Interviewer: The target is an archaeal SWIM-type domain-containing protein: MGLERMSQKAFKLVKQGRVVKMDNDRYEVVGDHGIYTVARNNAGKLHCTCQGFQTRGRCSHVVAVMIYEAERRRRRKKDVEEKWWNMGEF

The starting binder is a nanobody, numbered sequentially along its chain: QVQLVETGGGLVQAGGSLRLSCAASGRTFSIYSMAWFRQAPGTEREFVALIYRNGRAFYADSVKGRFVISRDNDKNMAYLQMNSLKSEDTAIYYCGAYDYYYYSSGSYQDRYQYWGQGTQVTVSS

Structure prediction before any mutation:
């Protein structure tokens, strides 16, 4: 699967709410054919239980989790900025 | 130990509706995520729907908008309401249960600690 198709599938998964955070850096990704676990290994790299990842070291599920995490970081940054602004400083 | 029993299968005409029930034995039903899978002859088991213990639900694209999964933790029941049935929905339907903390393998079928024996759904045209 090419990177463009993998990214398109990953954005769809995120938009559809199919990335579910379970606990500390562990996720379930609900695909059309089943549920896959995405988690970080000891080196901090995301791994997926799907066959595509086991075979090729990449998959749309890992990309979906990366997008999900980036979106949540942007949201937290925006919320902090709004709270700072609302405290009336300059 | 949890035992799962599916009921509610049968013969129904296309366009019709059917409600499947999955009865679970055990006091800790509320800790499990519940799912429905189906299997037609000559195919592998296919994901249909999942409901987390908090009630959040997900569906395969092929059934989205037609099927509704639900649960009643007080009664130890999970349900699959199947509407607008099509001949391609014909299969043996299985309920499965898993506790997130007990699985370590990569297969979504391996994550399921318990399966029912299945109930046949046949949709005639």
């Amino acid at each position: 699967m090419g990177l463009e198709r993998m990214s398109q599938k990953a954005f769809k998964l995120v938009k559809q709410g199919r990335v579910v955070k379970m606990d500390n850096d562990r996720y379930e990704v609900v695909g059309d054919h089943g549920i896959y676990t995405v988690a970080r290994n000891n080196a901090g790299k995301l791994h997926c239980t799907c066959q595509g990842f086991q075979t090729r070291g990449r998959c749309s599920h890992v990309v979906a989790v990366m997008i999900y995490e980036a979106e949540r970081r942007r949201r937290r940054k925006k919320d902090v900025e709004e709270k700072w602004w609302n405290m009336g400083e300059f | 130990q949890v035992q799962l029993v599916e009921t509610g299968g049968g013969l129904v005409q296309a366009g019709g509706s059917l409600r499947l029930s999955c009865a679970a034995s055990g006091r800790t039903f509320s800790i499990y995520s519940m799912a429905w899978f189906r299997q037609a002859p000559g195919t592998e088991r296919e994901f249909v729907a999942l409901i987390y213990r908090n009630g959040r639900a997900f569906y395969a694209d092929s059934v989205k908008g037609r099927f509704v999964i639900s649960r009643d933790n007080d009664k130890n029941m999970a349900y699959l309401q199947m509407n607008s049935l099509k001949s391609e929905d014909t299969a043996i339907y299985y309920c499965g249960a898993y506790d997130y903390y007990y699985y370590s393998s990569g297969s979504y079928q391996d994550r399921y600690q318990y399966w029912g024996q299945g109930t046949q759904v046949t949709v005639s045209s």

Designer: Every structure and outcome here is a computed prediction, unconfirmed by experiment.

Interviewer: The first round is Y101G+S105R, in the binder's CDR3. Y101 has no steady contact, and S105 only grazes target T49. Is my colleague right that this variant binds more poorly?

Designer: Yes, it is predicted to bind far more poorly, so the starting design remains the template, our best so far. No reliable binding mode emerges. The old contacts don't explain that, though glycine might loosen the loop or arginine crowd it.

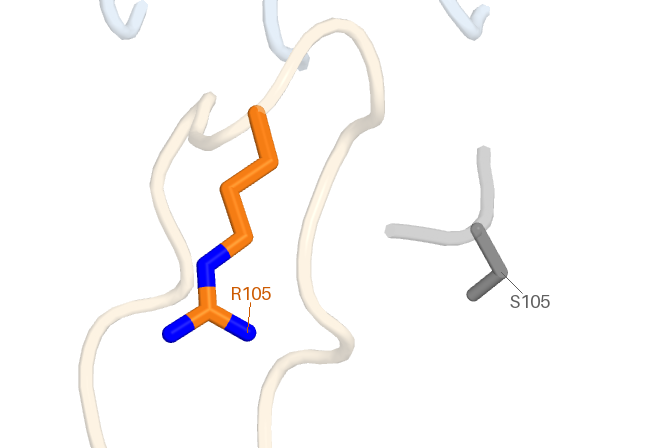
S105R on the template's pose, with the old side chain gray, the new one orange and no target residue (blue in these close-ups) near enough to draw. The close-ups each come from a single predicted structure, whose polar contacts are dashed; the text follows the consensus of the predictions, so the two can differ.

Interviewer: Next is Y52V+R111K. In CDR2, Y52 rests against target V20 and M22 and hydrogen-bonds to E28. In CDR3, R111 forms a salt bridge with target E28, lies against I35, and hydrogen-bonds to T37 and the I35 backbone. Is binding more or less avid?

Designer: Far less avid, the prediction says, with no dependable pose. Valine lacks the ring's reach, and lysine keeps the charge but offers fewer hydrogen bonds. Either could be responsible.

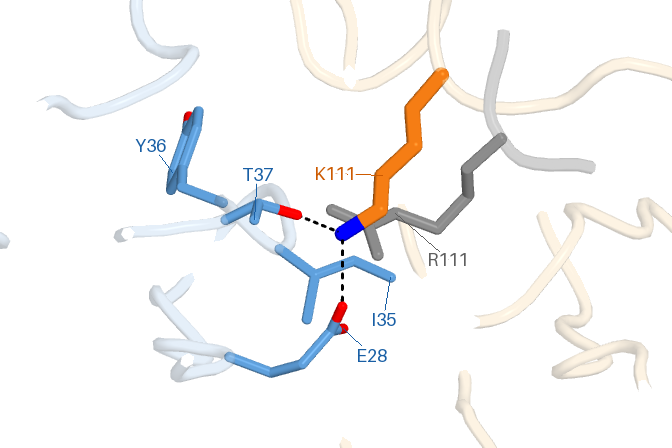
R111K beside target E28, I35, Y36 and T37.

Interviewer: Might R111L alone, at that same position facing target E28, I35 and T37, be expected to bind more poorly?

Designer: Yes, far poorer binding is expected, and the complex becomes uncertain. Leucine could still lie against I35, but it cannot make the salt bridge or side-chain hydrogen bonds. I infer that this spot needs arginine's charged, polar tip.

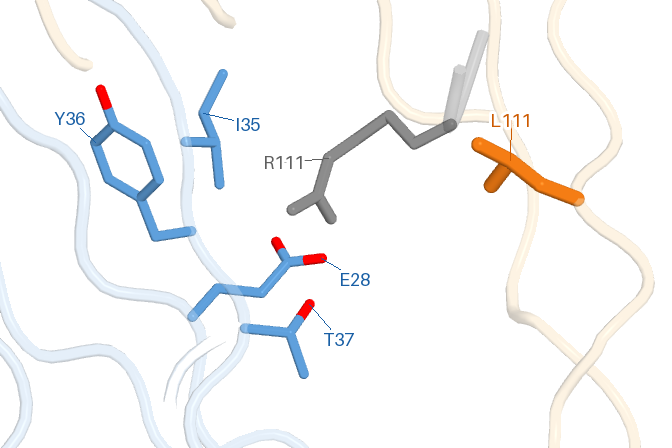
R111L on the template's pose, with target E28, I35, Y36 and T37.

Interviewer: In CDR3, S104 has no lasting contact, while Y108 covers target H33, G34 and I35. With S104R+Y108F, would binding get stronger?

Designer: No, it is predicted to weaken greatly, with no convincing placement on the target. One edit adds bulk and charge, the other removes a hydroxyl, and this round can't separate them.

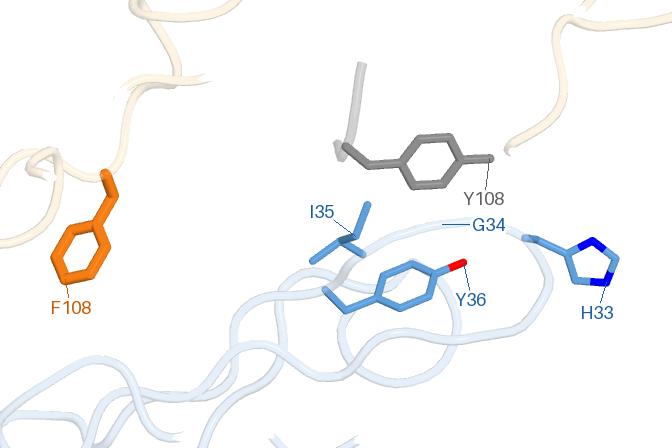
Y108F on the template's pose, with target H33, G34, I35 and Y36.

Interviewer: Would F58D+Y100Q hurt? F58, in CDR2, sits on target R18, V20 and V30, and Y100, in CDR3, on target M22, R26 and E28.

Designer: Yes, it's predicted to hurt badly, and no trustworthy pose remains. Two broad rings go at once. Putting a charge against the valines is plausibly costly, although the glutamine may contribute too.

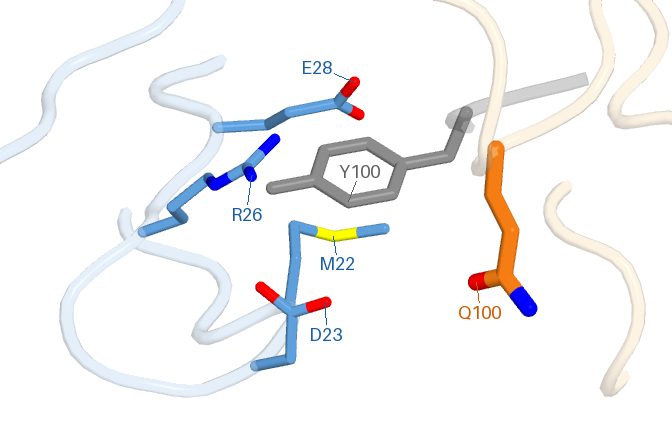
Y100Q on the template's pose, with target M22, D23, R26 and E28.

Interviewer: Now Y59Q+Y103H. The backbone of Y59, in CDR2, hydrogen-bonds to target R18, and Y103, in CDR3, leans on target T37. My colleague expects poorer binding. Do you agree?

Designer: Yes, predicted binding is weaker, so the template stays. Neither new residue keeps a steady contact, and the pose shifts, bringing binder F47 against target D32, Y98 against I35 and Y108 against T49. Those gains apparently don't make up for the losses.

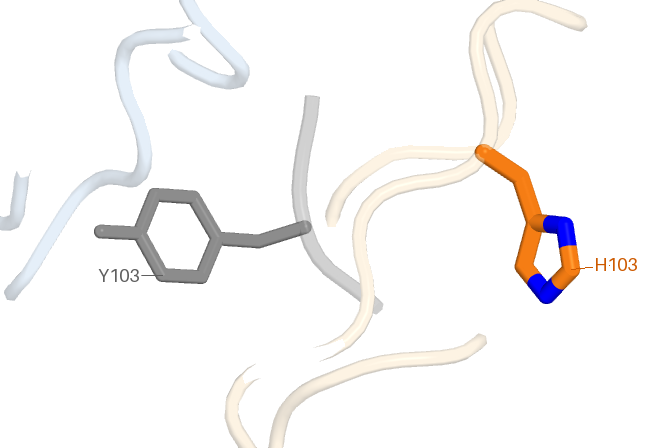
Y103H with the old binder laid onto the new pose, and no target residue near enough to draw.

Interviewer: Y52F+Y108F removes a hydroxyl from Y52, which meets target V20, M22 and E28, and from Y108, over target H33 to I35. More avid or less?

Designer: More avid, by the prediction, and this becomes the template. F52 gives up the hydrogen bond to target E28 and lies against V20, E28 and V30. F108 spreads across target V30 and D32 through I35, with a backbone-to-backbone hydrogen bond to H33. Binder R53 also reaches target M22, Y112 reaches I35, and the S104 backbone bonds to T49.

Plain rings may settle better on this largely nonpolar patch, though neither edit earns the credit alone. Since Y108F is tolerated here, S104R becomes the likelier culprit in their earlier pairing.

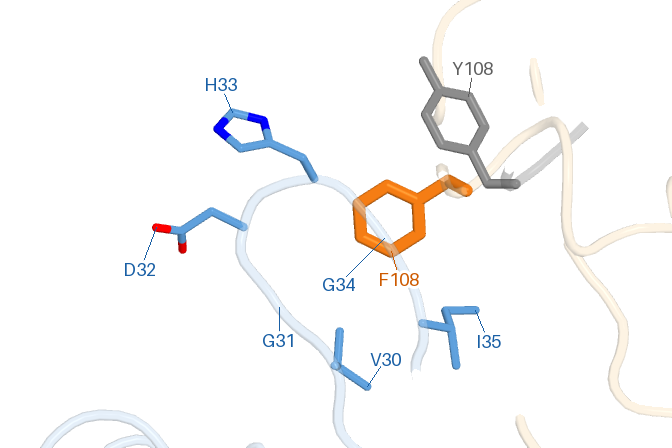
Y108F with the old binder laid onto the new pose, beside target V30 through I35.

Interviewer: In this template, F58 covers target G17, R18, V20 and V30. Might F58M be expected to bind more poorly?

Designer: Yes, far more poorly in the model. M58 keeps only target R18 and V30. Binder L50 also loses target I35, and S104 loses its bond to T49. Being hydrophobic seems insufficient here: the surface probably needs a broad, flat ring.

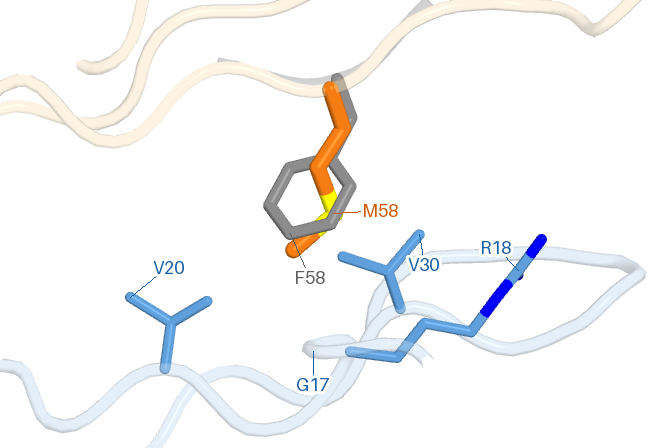
F58M beside target G17, R18, V20 and V30.

Interviewer: Y100 now touches target M22 and R26, hydrogen-bonds to D23, and bonds to R26 through its own backbone. Y103 rests on target T37, A39 and T49. Would Y100R+Y103D strengthen binding?

Designer: No, it should weaken sharply, and the model finds no credible pose. Both rings give way to charges, and arginine might be repelled by target R26, but I can't divide the blame.

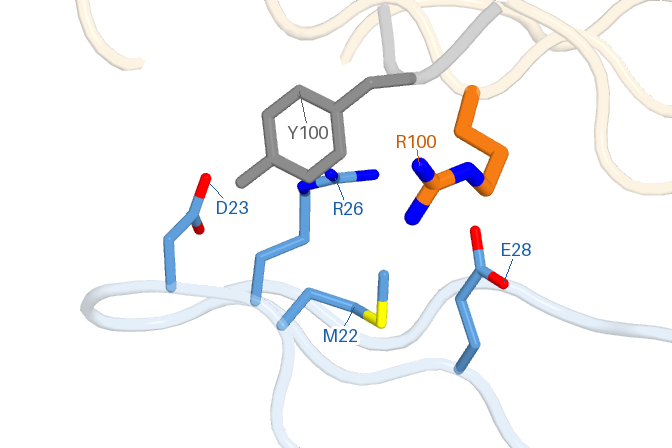
Y100R beside target M22, D23, R26 and E28.

Interviewer: G106, in CDR3, makes a backbone-to-backbone hydrogen bond with target I35. Would G106E hurt?

Designer: Yes, it's predicted to hurt a great deal. E106 lies against target Y36 and hydrogen-bonds to it and to the Q51 backbone, while binder S104 and F52 pick up contacts too. But the backbone bond to I35 disappears, binder Y103 leaves target T37, and S105 leaves T49. Glycine probably lets the loop approach the target strand closely, which the new contacts can't replace.

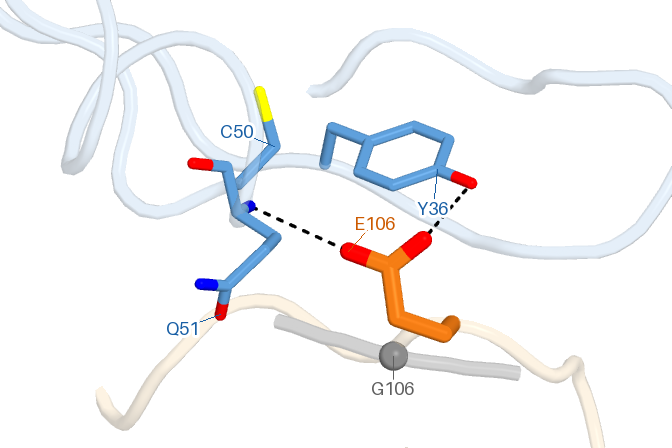
G106E beside target Y36, C50 and Q51.

Interviewer: Y32, in CDR1, has no steady contact with the target. My colleague thinks Y32N binds more poorly. What is your view?

Designer: No, it is predicted to bind more strongly, and it joins Y52F+Y108F in the template. N32 only brushes target M22, R26 and E28. Binder Y103 gains a hydrogen bond to target R26, while Y100 loses M22, and S104 and S105 lose T49. The contacts don't clearly explain the gain; perhaps the smaller residue lets CDR3 settle differently.

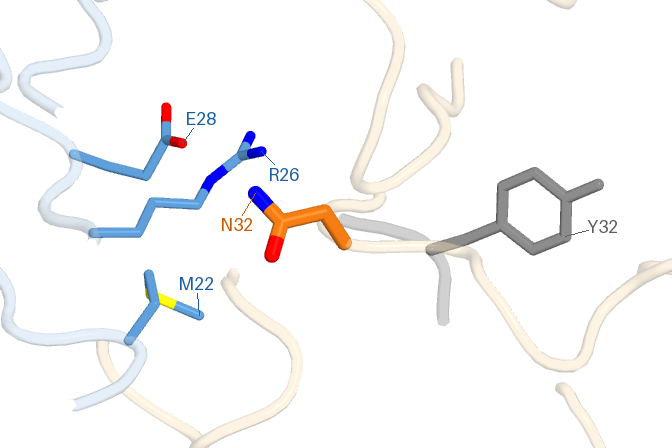
Y32N beside target M22, R26 and E28.

Interviewer: F108 spans target V30 and D32 through I35, with its backbone bond to H33. After F108Q, is binding more or less avid?

Designer: Less avid, the prediction suggests. Q108 keeps only target G34. Binder N32 gains a hydrogen bond to target R26 and N54 touches M22, but Y100 and Y103 lose their hydrogen bonds. A ring seems to cover this target loop in a way that a slim polar chain cannot.

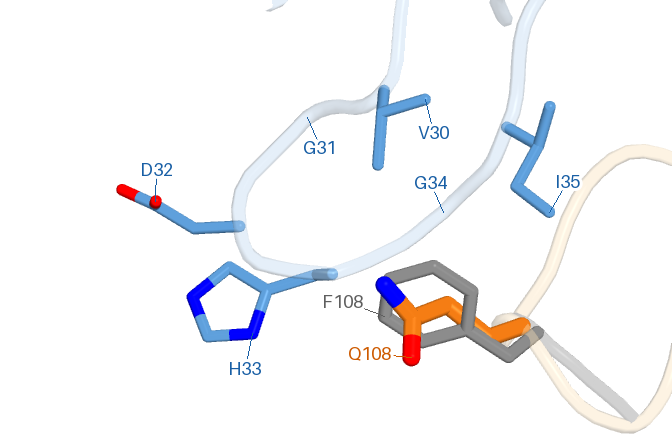
F108Q beside target V30 through I35.

Interviewer: F52 lies against target V20, E28 and V30, and Y98, in CDR3, hydrogen-bonds to that same E28. Might F52E+Y98D bind more poorly?

Designer: Yes, far poorer binding is expected, with no settled pose. Two negative charges would face the acidic E28, and two rings vanish. Repulsion and lost packing are both plausible, and neither edit is isolated.

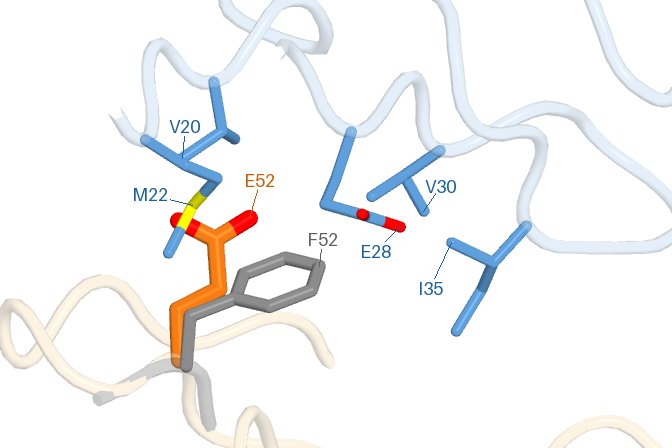
F52E on the template's pose, with target V20, M22, E28, V30 and I35.

Interviewer: N54, in CDR2, hydrogen-bonds to the backbone of target K21. If the binder carried N54D, would binding get stronger?

Designer: No, it is predicted to weaken. D54 loses that bond and merely grazes target V20. Binder R56 gains a bond to the target V19 backbone, but R53 loses M22, Y100 loses D23 and Y103 loses T49. Asparagine's amide can donate a hydrogen bond to a backbone carbonyl and aspartate cannot, which may be the difference.

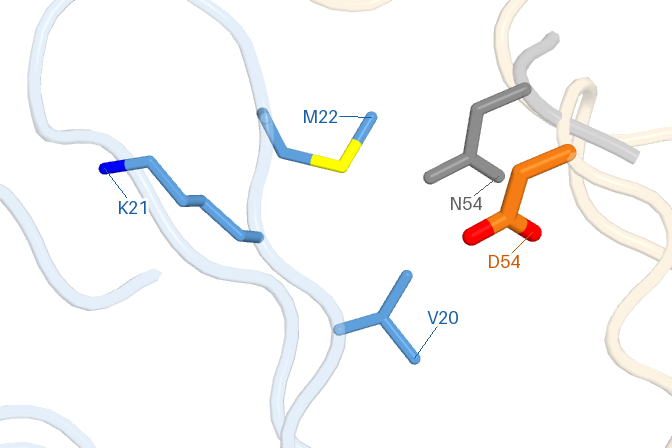
N54D beside target V20, K21 and M22.

Interviewer: Would F52Y+S104R hurt? F52 sits on target V20, E28 and V30, and S104 just skims target I35.

Designer: Yes, it's predicted to hurt, so the template stands. Y52 regains target M22 and the hydrogen bond to E28, while R104 still only skims I35. Despite some other new contacts, binder L50 loses target I35, R53 loses M22 and N54 loses K21. The hydroxyl may displace CDR2, or the arginine may disturb CDR3; the pairing leaves that open.

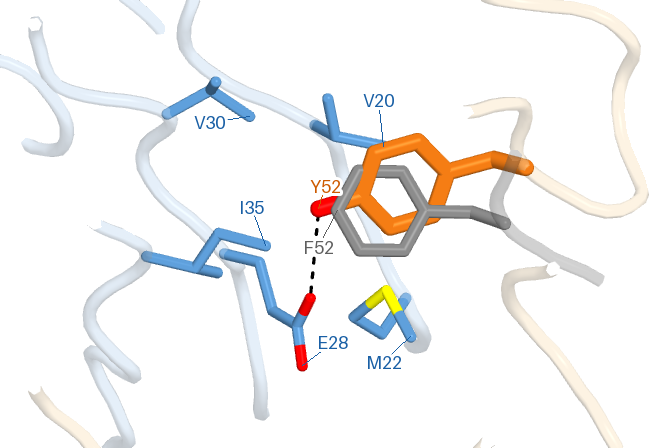
F52Y beside target V20, M22, E28, V30 and I35.

Interviewer: Y112, in CDR3, rests against target I35. Is my colleague right that Y112P binds more poorly?

Designer: Yes, far more poorly by the prediction, with no reliable complex. Proline removes the ring and constrains the backbone right beside binder R111, so it may disrupt that residue's contacts as well.

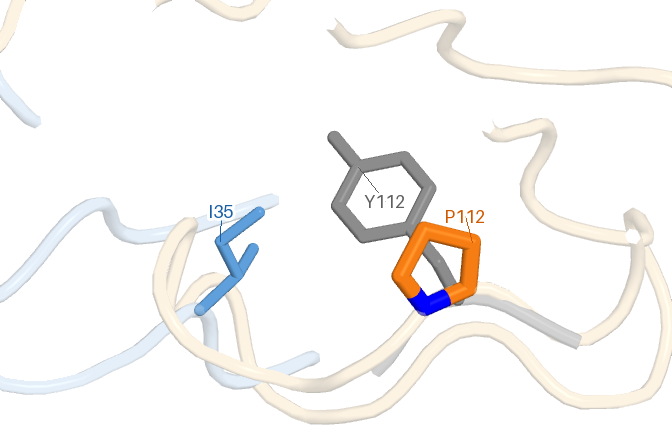
Y112P on the template's pose, with target I35.

Interviewer: Which design comes out best overall?

Designer: The one carrying Y32N+Y52F+Y108F, which has a confidently modelled interface and is predicted to bind far better than the start: QVQLVETGGGLVQAGGSLRLSCAASGRTFSINSMAWFRQAPGTEREFVALIFRNGRAFYADSVKGRFVISRDNDKNMAYLQMNSLKSEDTAIYYCGAYDYYYYSSGSFQDRYQYWGQGTQVTVSS

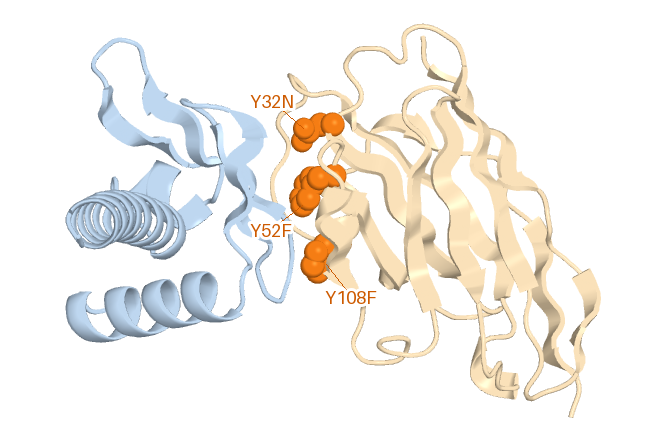
The final complex, with the target pale blue, the binder pale orange and the side chains that differ from the start as orange spheres.

Interviewer: What does this target want from a binder?

Designer: The predictions favor rings over its exposed strands and adjoining loop: binder F52 and F58 on target V20 and V30, F108 along D32 to I35, and Y112 beside L50 on I35. They also favor well-placed polar partners, notably binder R111 for target E28 and T37, and N54 for the K21 backbone. Binder Y98, Y100 and Y103 add hydrogen bonds to target E28, D23 and R26, respectively, though they are only ever changed in pairs with other edits. Glycine suits binder position 106, and asparagine is preferred to tyrosine at 32.

They argue against swapping contact rings for flexible or charged chains, crowding target E28 with acids, putting proline at 112, or adding long charged side chains at 104 to 106. Extra contacts at one residue seem worth little when the surrounding loops lose theirs.